Researcher: The target is gamma-glutamylcyclotransferase from Natronomonas, possibly a single domain of it.

Target sequence: MTDTGFPEGELGIIVIGSLLHRDELGYLFDGLPDRSARVRLDGYRRVFDAVADRRETVGDRRAVLNLHSADAWCNGVLVTDLSPREFGIYARRETTYRFEIVDSDAVTCYEHESVDPPDEIIVASDAPSHADVKPIPSYVKTCLSGARQWGETFYDEFLETTAVASGESLRSYLDIDRK

Starting binder: MEDEEEYEEFRRRYYKSIISLFTIAKRVFNDEEELVELLREALDRDDARDLVDWLKNNDGDDFLIRILKRVLEED

Predicted structure:
Amino acid sequence: MTDTGFPEGELGIIVIGSLLHRDELGYLFDGLPDRSARVRLDGYRRVFDAVADRRETVGDRRAVLNLHSADAWCNGVLVTDLSPREFGIYARRETTYRFEIVDSDAVTCYEHESVDPPDEIIVASDAPSHADVKPIPSYVKTCLSGARQWGETFYDEFLETTAVASGESLRSYLDIDRK
Amino acid sequence: MEDEEEYEEFRRRYYKSIISLFTIAKRVFNDEEELVELLREALDRDDARDLVDWLKNNDGDDFLIRILKRVLEED
């Protein structure tokens, strides 16, 4: 092992929504799956309450996923070793979110994942939110399809740890006919 | 106008998002070329130009302004 000049500031991101879909994620980042891992993120709540397109009228807007600091958890995919270019491309997609560093102690890899935690981990959080919005149906489909691509346990936990703006769980919202 | 006010609010959120990105990037990337590369990817040239003006009018970070000017100087 050499004492190399490798930077100690390895940057990672956790994606929690439509970027869970491999087509979306693979469009942004090369070298998957070698630098991605399923994770649990403590201290955050995932909610369909973010209004993504400010150019439409306020009363007709629908929601995509948001992330809020809370006494809760959600799952996601950690992508490690981001280059400046990759961070910039990612940021272009997350135009209304705030970027923040999460405590590495709040992040736990799923069993058998092999990536080392980065030195700095960020999320996109706290987009403008609205209480009376409903999820965009096609966006929900992309998120569910994406979550399932990471396995049935991950998919089940995605449903368990996601709410819609009203506070109802996504599982309940989607399973309305089971009462 | 309400429409104009809503558009300005969107622009403020967008620019604040880029500022938060840059604040994080300074912690991880020490080389100014890396910061230029990041912002070149995060912003269109028109948006970068507008952000420089916005920062100047909102007492923004001079270092960020300098890096953005480098983005605008490079083709």

Modeller: All structures and binding effects here are computed, not measured, and may be mistaken.

Researcher: The first variant is F10H+A42Y. Binder Phe10 rests on target Thr96, and Ala42 on target Gly88. What happens?

Modeller: The modelled interaction gets much weaker. His10 has no lasting contact, while Tyr42 reaches target Ala91, Arg92 and Thr95. Binder Ser17 and Ser20 lose their hydrogen bonds to the target backbone. The bulky ring may wedge the proteins apart, though either mutation could be responsible.

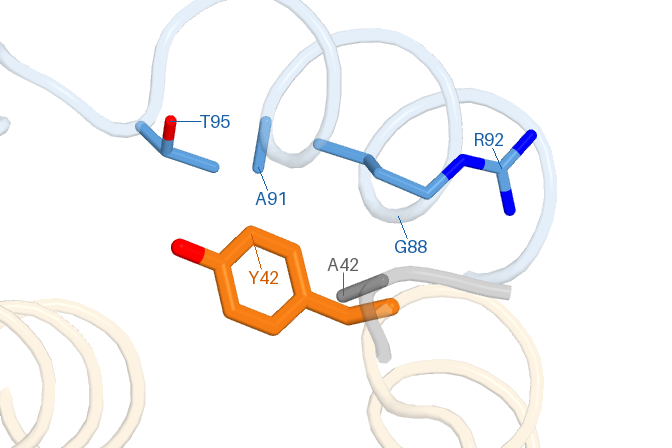
A42Y by target Gly88, Ala91, Arg92 and Thr95, with the old side chain gray, the new one orange and target residues blue. The close-ups each come from a single predicted structure, whose polar contacts are dashed; a bond that most other predictions lack is treated as absent in the text.

Researcher: And A42D alone, at that same contact with target Gly88?

Modeller: Again the modelled interaction is far weaker, and no reliable binding arrangement emerges. Glycine lets a neighbouring helix come very close, probably leaving little room for a carboxylate or the water it needs.

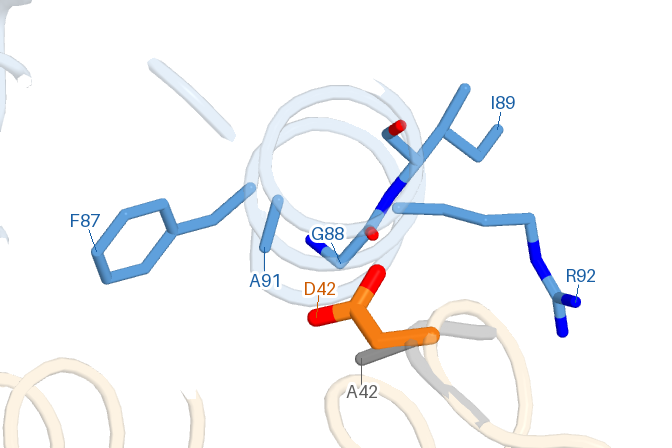
A42D laid onto the earlier design's pose, with target Phe87, Gly88, Ile89, Ala91 and Arg92.

Researcher: What about S20L+F29V? Binder Ser20 hydrogen-bonds to the backbone of target Phe99, and Phe29 lies against target Leu11, Ser83 and Pro84.

Modeller: The modelled interaction weakens sharply, and the binder shifts. Leu20 meets target Phe99, Ile101 and Ile122 without the hydrogen bond, while Val29 reaches only target Pro7. Binder Ser17 also loses its bond. Giving up both a polar anchor and a large ring may be too costly.

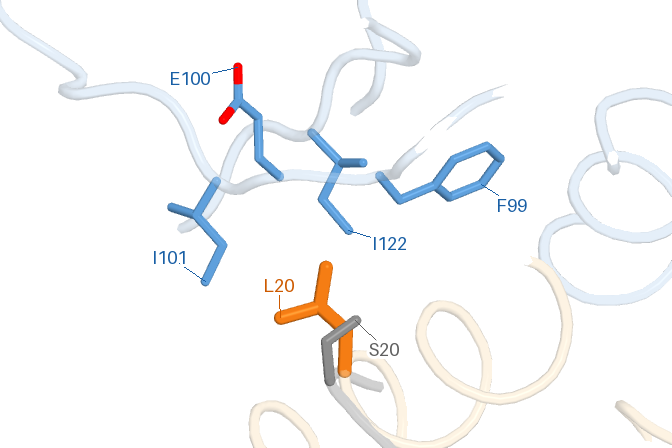
S20L with target Phe99, Glu100, Ile101 and Ile122, the old binder laid onto the new pose.

Researcher: Binder Asp44, in a loop, only grazes target Arg92. What does D44Q do?

Modeller: It leaves the modelled interaction about the same. Gln44 brushes Arg92 just as lightly, so the charge here seems to matter little. We keep the starting design as the reference.

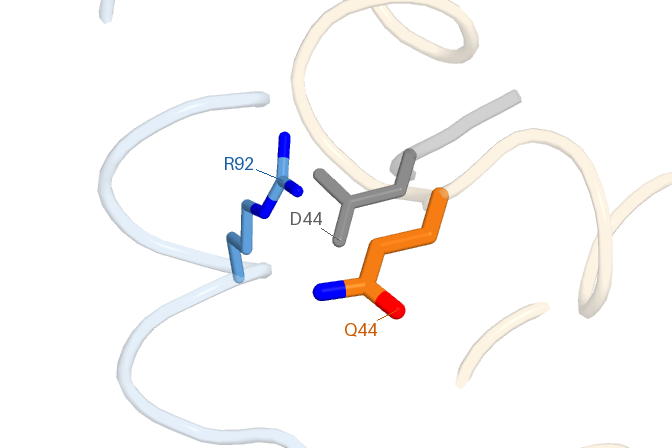
D44Q beside target Arg92.

Researcher: A42N puts a neutral amide where the binder's alanine meets target Gly88. How does that go?

Modeller: The modelled interaction becomes much weaker, with no dependable placement of the binder. Charge alone therefore cannot explain the aspartate result. Every replacement so far is larger and more polar than alanine, which suggests a tight, water-poor spot.

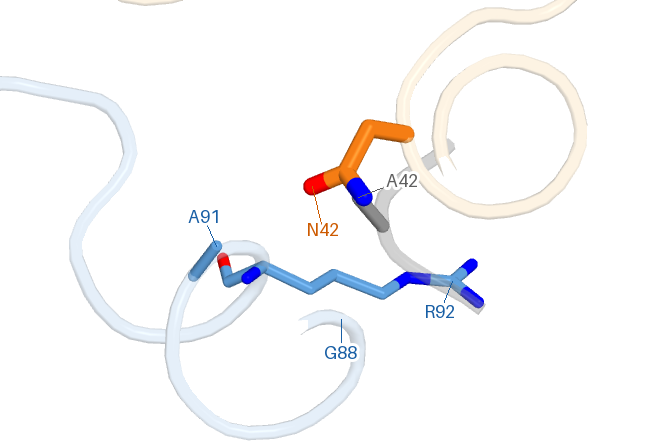
A42N with target Gly88, Ala91 and Arg92.

Researcher: Binder Tyr14, on the first helix, leans on target Thr95. What comes of Y14W?

Modeller: There is no real change in the modelled interaction. Trp14 covers the same threonine, and its larger ring finds no further partner.

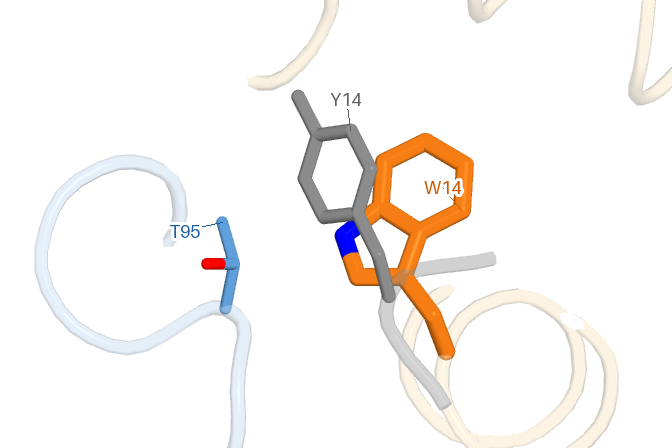
Y14W beside target Thr95.

Researcher: And E37I? Binder Glu37, on the second helix, lies along target Arg85.

Modeller: That gives a far weaker modelled interaction and leaves the binder's position uncertain. A flexible acidic side chain probably suits the arginine's positive charge better than a branched hydrocarbon does.

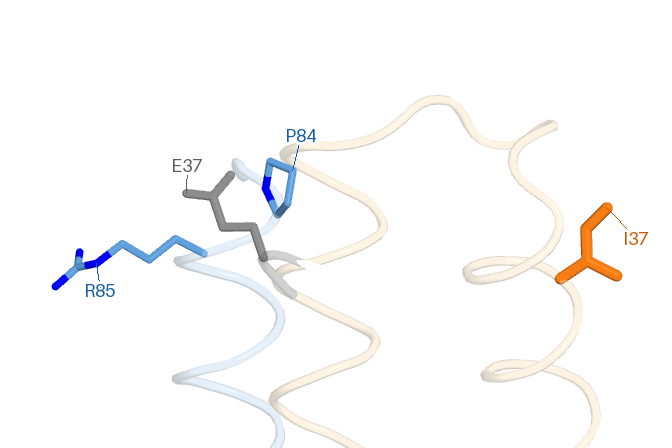
E37I laid onto the earlier design's pose, with target Pro84 and Arg85.

Researcher: Next is R13H+F29W. Binder Arg13 bonds to the backbone of target Asp126 and touches Pro128, while Phe29 covers target Leu11, Ser83 and Pro84.

Modeller: The modelled interaction gets stronger, and this becomes the reference. His13 keeps the arginine's partners and adds a hydrogen bond to the backbone of target Thr96. Trp29 keeps the phenylalanine's and extends to target Phe87, plausibly filling that hydrophobic patch better. I cannot divide the credit between them.

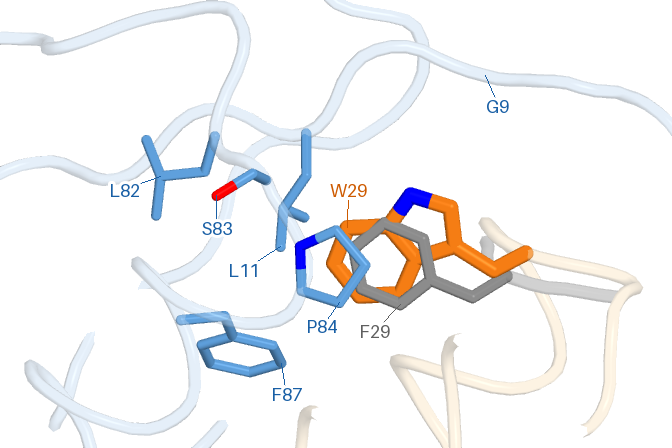
F29W with target Gly9, Leu11, Leu82, Ser83, Pro84 and Phe87.

Researcher: How about S20P+K26Q? Binder Ser20 now both bonds to and rests on target Phe99, whereas Lys26 has no regular partner on the target.

Modeller: Here the modelled interaction is weaker. Pro20 hardly reaches Phe99, Gln26 stays out of contact, and binder Ser17 loses its bond to target Tyr97. Proline is the likelier cause, since it cannot donate a hydrogen bond and tends to bend helices.

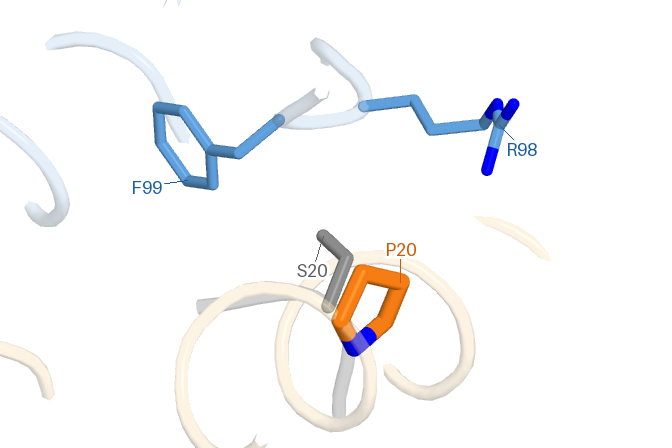
S20P with target Arg98 and Phe99.

Researcher: Binder Glu34 touches target Pro84. What if E34D shortens it?

Modeller: The modelled interaction strengthens, so Asp34 joins the reference. It still touches Pro84, and elsewhere a salt bridge from binder Glu6 to target Arg61 disappears. These contacts do not account for the gain.

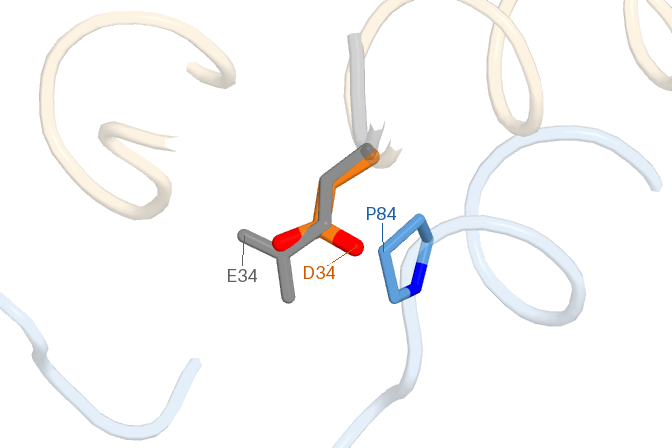
E34D beside target Pro84.

Researcher: Then W29L, replacing the binder ring that spans target Leu11, Ser83, Pro84 and Phe87?

Modeller: The result is a much weaker modelled interaction. Leu29 retains only Pro84, and binder Leu43 loses its backbone hydrogen bond to target Arg92. Taken with the valine variant, this suggests the patch needs a broad aromatic surface as well as hydrophobicity.

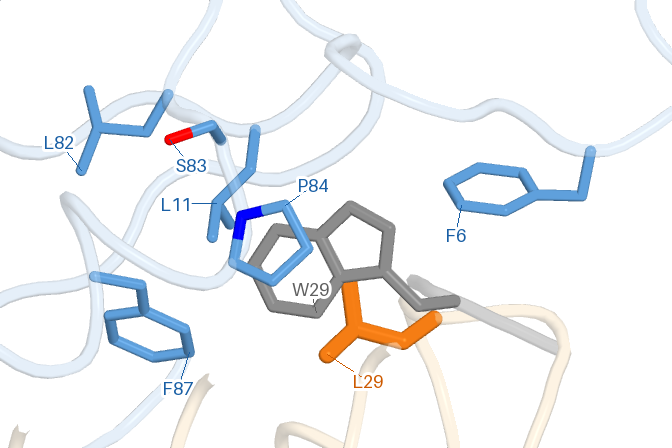
W29L with target Phe6, Leu11, Leu82, Ser83, Pro84 and Phe87.

Researcher: Y14F removes the hydroxyl from the binder ring on target Thr95. Does it matter?

Modeller: The modelled interaction is essentially unchanged, and Tyr14 stays. Phe14 makes the same contact, so the hydroxyl looks dispensable and the aromatic residues seem interchangeable here.

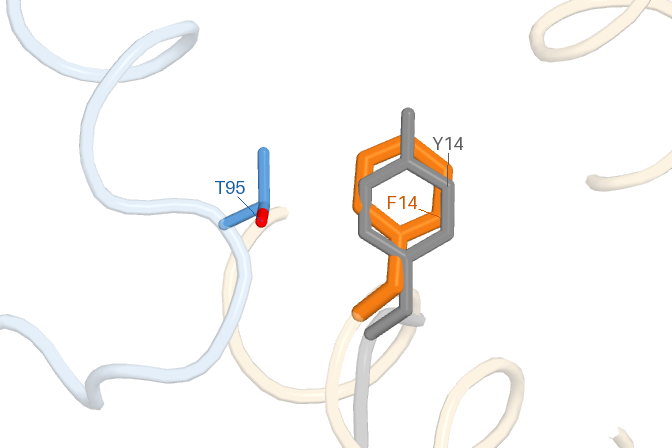
Y14F beside target Thr95.

Researcher: Consider S20W+R27M. Binder Ser20 bonds to target Phe99, while Arg27 lies on target Ile101 and forms a salt bridge with Glu120.

Modeller: Together they weaken the modelled interaction. Trp20 still bonds to the Phe99 backbone and rests against that residue. Met27 keeps Ile101 but cannot form the salt bridge, and binder Ile24 loses target Glu100. Either the missing charge or the added bulk could be the cause.

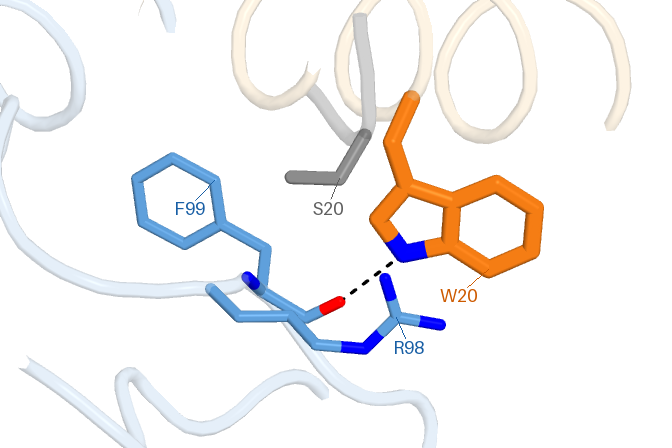
S20W with target Arg98 and Phe99.

Researcher: What of K26Q+E41G? Binder Lys26 has no settled contact, but Glu41 lies across target Arg85, Gly88 and Ile89, and its backbone bonds to Arg92.

Modeller: The modelled interaction comes out weaker. Gln26 still has no partner, and Gly41 only skims those target residues. Salt bridges appear from binder Glu37 to target Arg85 and from binder Asp44 to target Arg92, but apparently do not compensate. Glycine probably costs both packing and helix stability, although it is not tested alone.

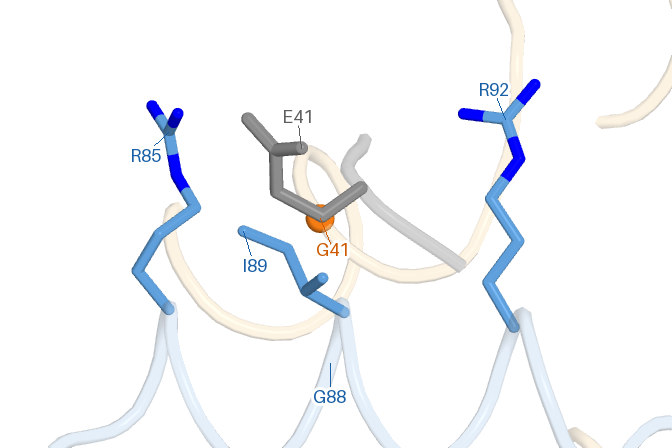
E41G with target Arg85, Gly88, Ile89 and Arg92.

Researcher: And R27P+E37R? Binder Arg27 contacts target Ile101 and Glu120, and Glu37 sits against target Arg85.

Modeller: This pair makes the modelled interaction weaker. Pro27 loses both partners, and Arg37 scarcely meets Arg85. Binder Ile24 also loses target Phe87, and binder Val28 loses target Glu120. A distorted helix and repulsion between the arginines are both plausible.

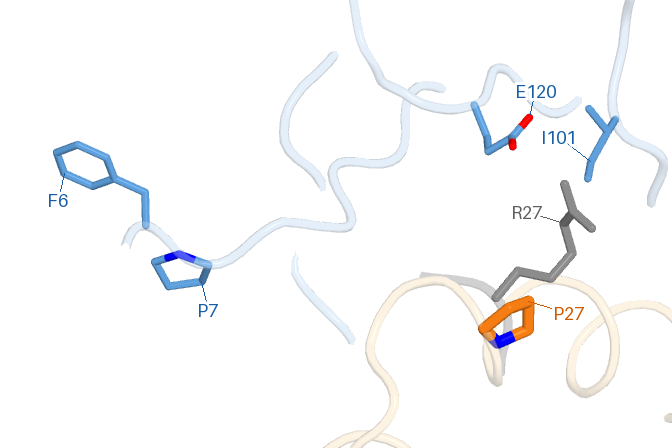
R27P with target Phe6, Pro7, Ile101 and Glu120.

Researcher: In I24M+N30G, binder Ile24 starts among target Phe87, Phe99, Glu100, Ile101 and Ile122, while Asn30, in a loop, brushes target Phe6. How does it fare?

Modeller: The modelled interaction is weaker by a wide margin. Met24 keeps Phe99, Ile101 and Ile122 but loses the rest, and Gly30 only grazes target Thr4 and Phe6. Branched isoleucine may fit this hollow better than flexible methionine, though the glycine could also loosen the loop.

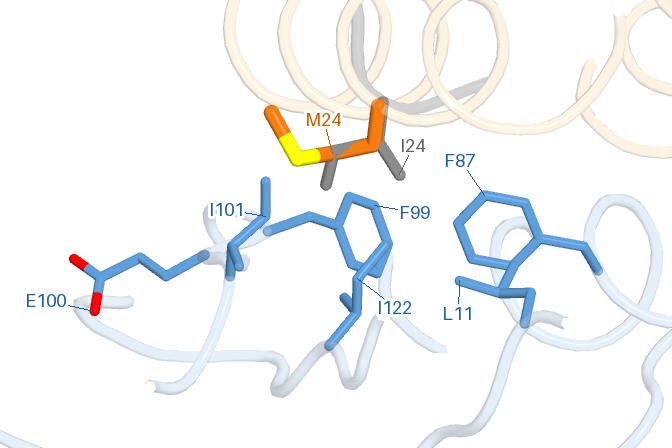
I24M with target Leu11, Phe87, Phe99, Glu100, Ile101 and Ile122.

Researcher: Binder Leu21 sits against target Phe87, Ala91 and Phe99. What does L21A do?

Modeller: It makes the modelled interaction stronger and is carried into the reference. Ala21 gives up Ala91 but keeps both rings. Binder Ala25 now reaches target Phe87, and binder Leu38 moves from target Pro84 to Gly88. The smaller side chain probably lets the helices settle closer to the target.

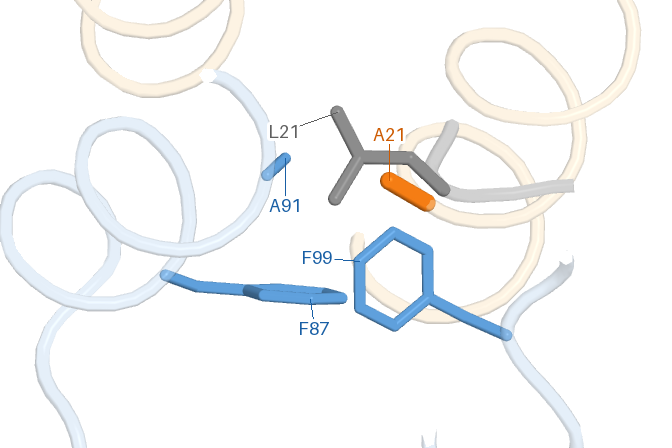
L21A with target Phe87, Ala91 and Phe99.

Researcher: And A21R, where that binder alanine meets target Phe87 and Phe99?

Modeller: With arginine the modelled interaction gets weaker. Arg21 hydrogen-bonds to the backbone of target Ala91, Glu94, Thr95 and Tyr97, but loses Phe87, and binder Ser17 and Ser20 lose their own bonds. As with leucine, bulk here seems to hinder neighbouring contacts, and the new bonds do not make up for it.

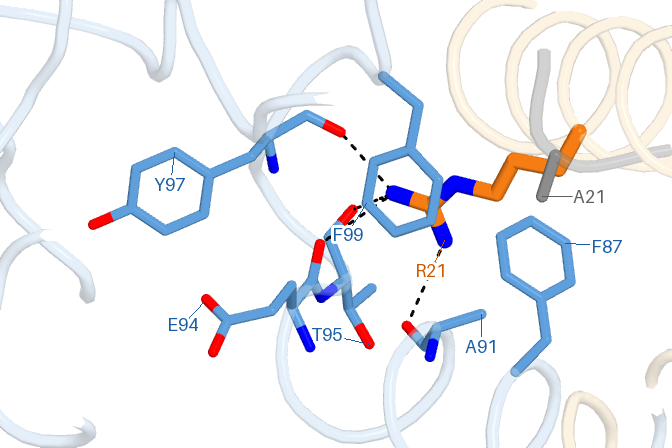
A21R with target Phe87, Ala91, Glu94, Thr95, Tyr97 and Phe99.

Researcher: Which design is best overall?

Modeller: The one carrying R13H+L21A+F29W+E34D. Its modelled interaction is much stronger than the starting design's, and its interface is predicted with confidence.

Final binder: MEDEEEYEEFRRHYYKSIISAFTIAKRVWNDEEDLVELLREALDRDDARDLVDWLKNNDGDDFLIRILKRVLEED

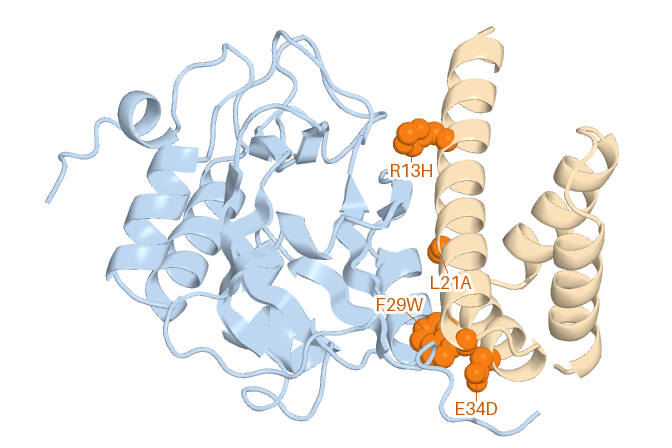
The whole final complex, with the target pale blue, the binder pale orange and the side chains that differ from the start as orange spheres.

Researcher: So what does this target want from a binder?

Modeller: The predictions favor a close fit over the target's hydrophobic patch around Phe87 and Phe99. On the binder, that means a small Ala21, a branched Ile24 beside it, and a broad aromatic at 29 spanning target Leu11, Pro84 and Phe87. Binder Ser17 and Ser20 anchor the helix to the backbone of target Tyr97 and Phe99, and several variants with weaker predicted binding lose those bonds.

On the binder's second helix, the predictions favor alanine at 42 against target Gly88, glutamates at 37 and 41 near target Arg85, and aspartate at 34. Binder His13 and Arg27 are reasonable to keep, though neither is tested alone. Position 14 accepts each aromatic tried, and 44 tolerates losing its charge. The changes to avoid are bulk at 21, larger or polar residues at 42, smaller aliphatic residues at 29, loss of the acid at 37, and probably proline or glycine within the contacting helices.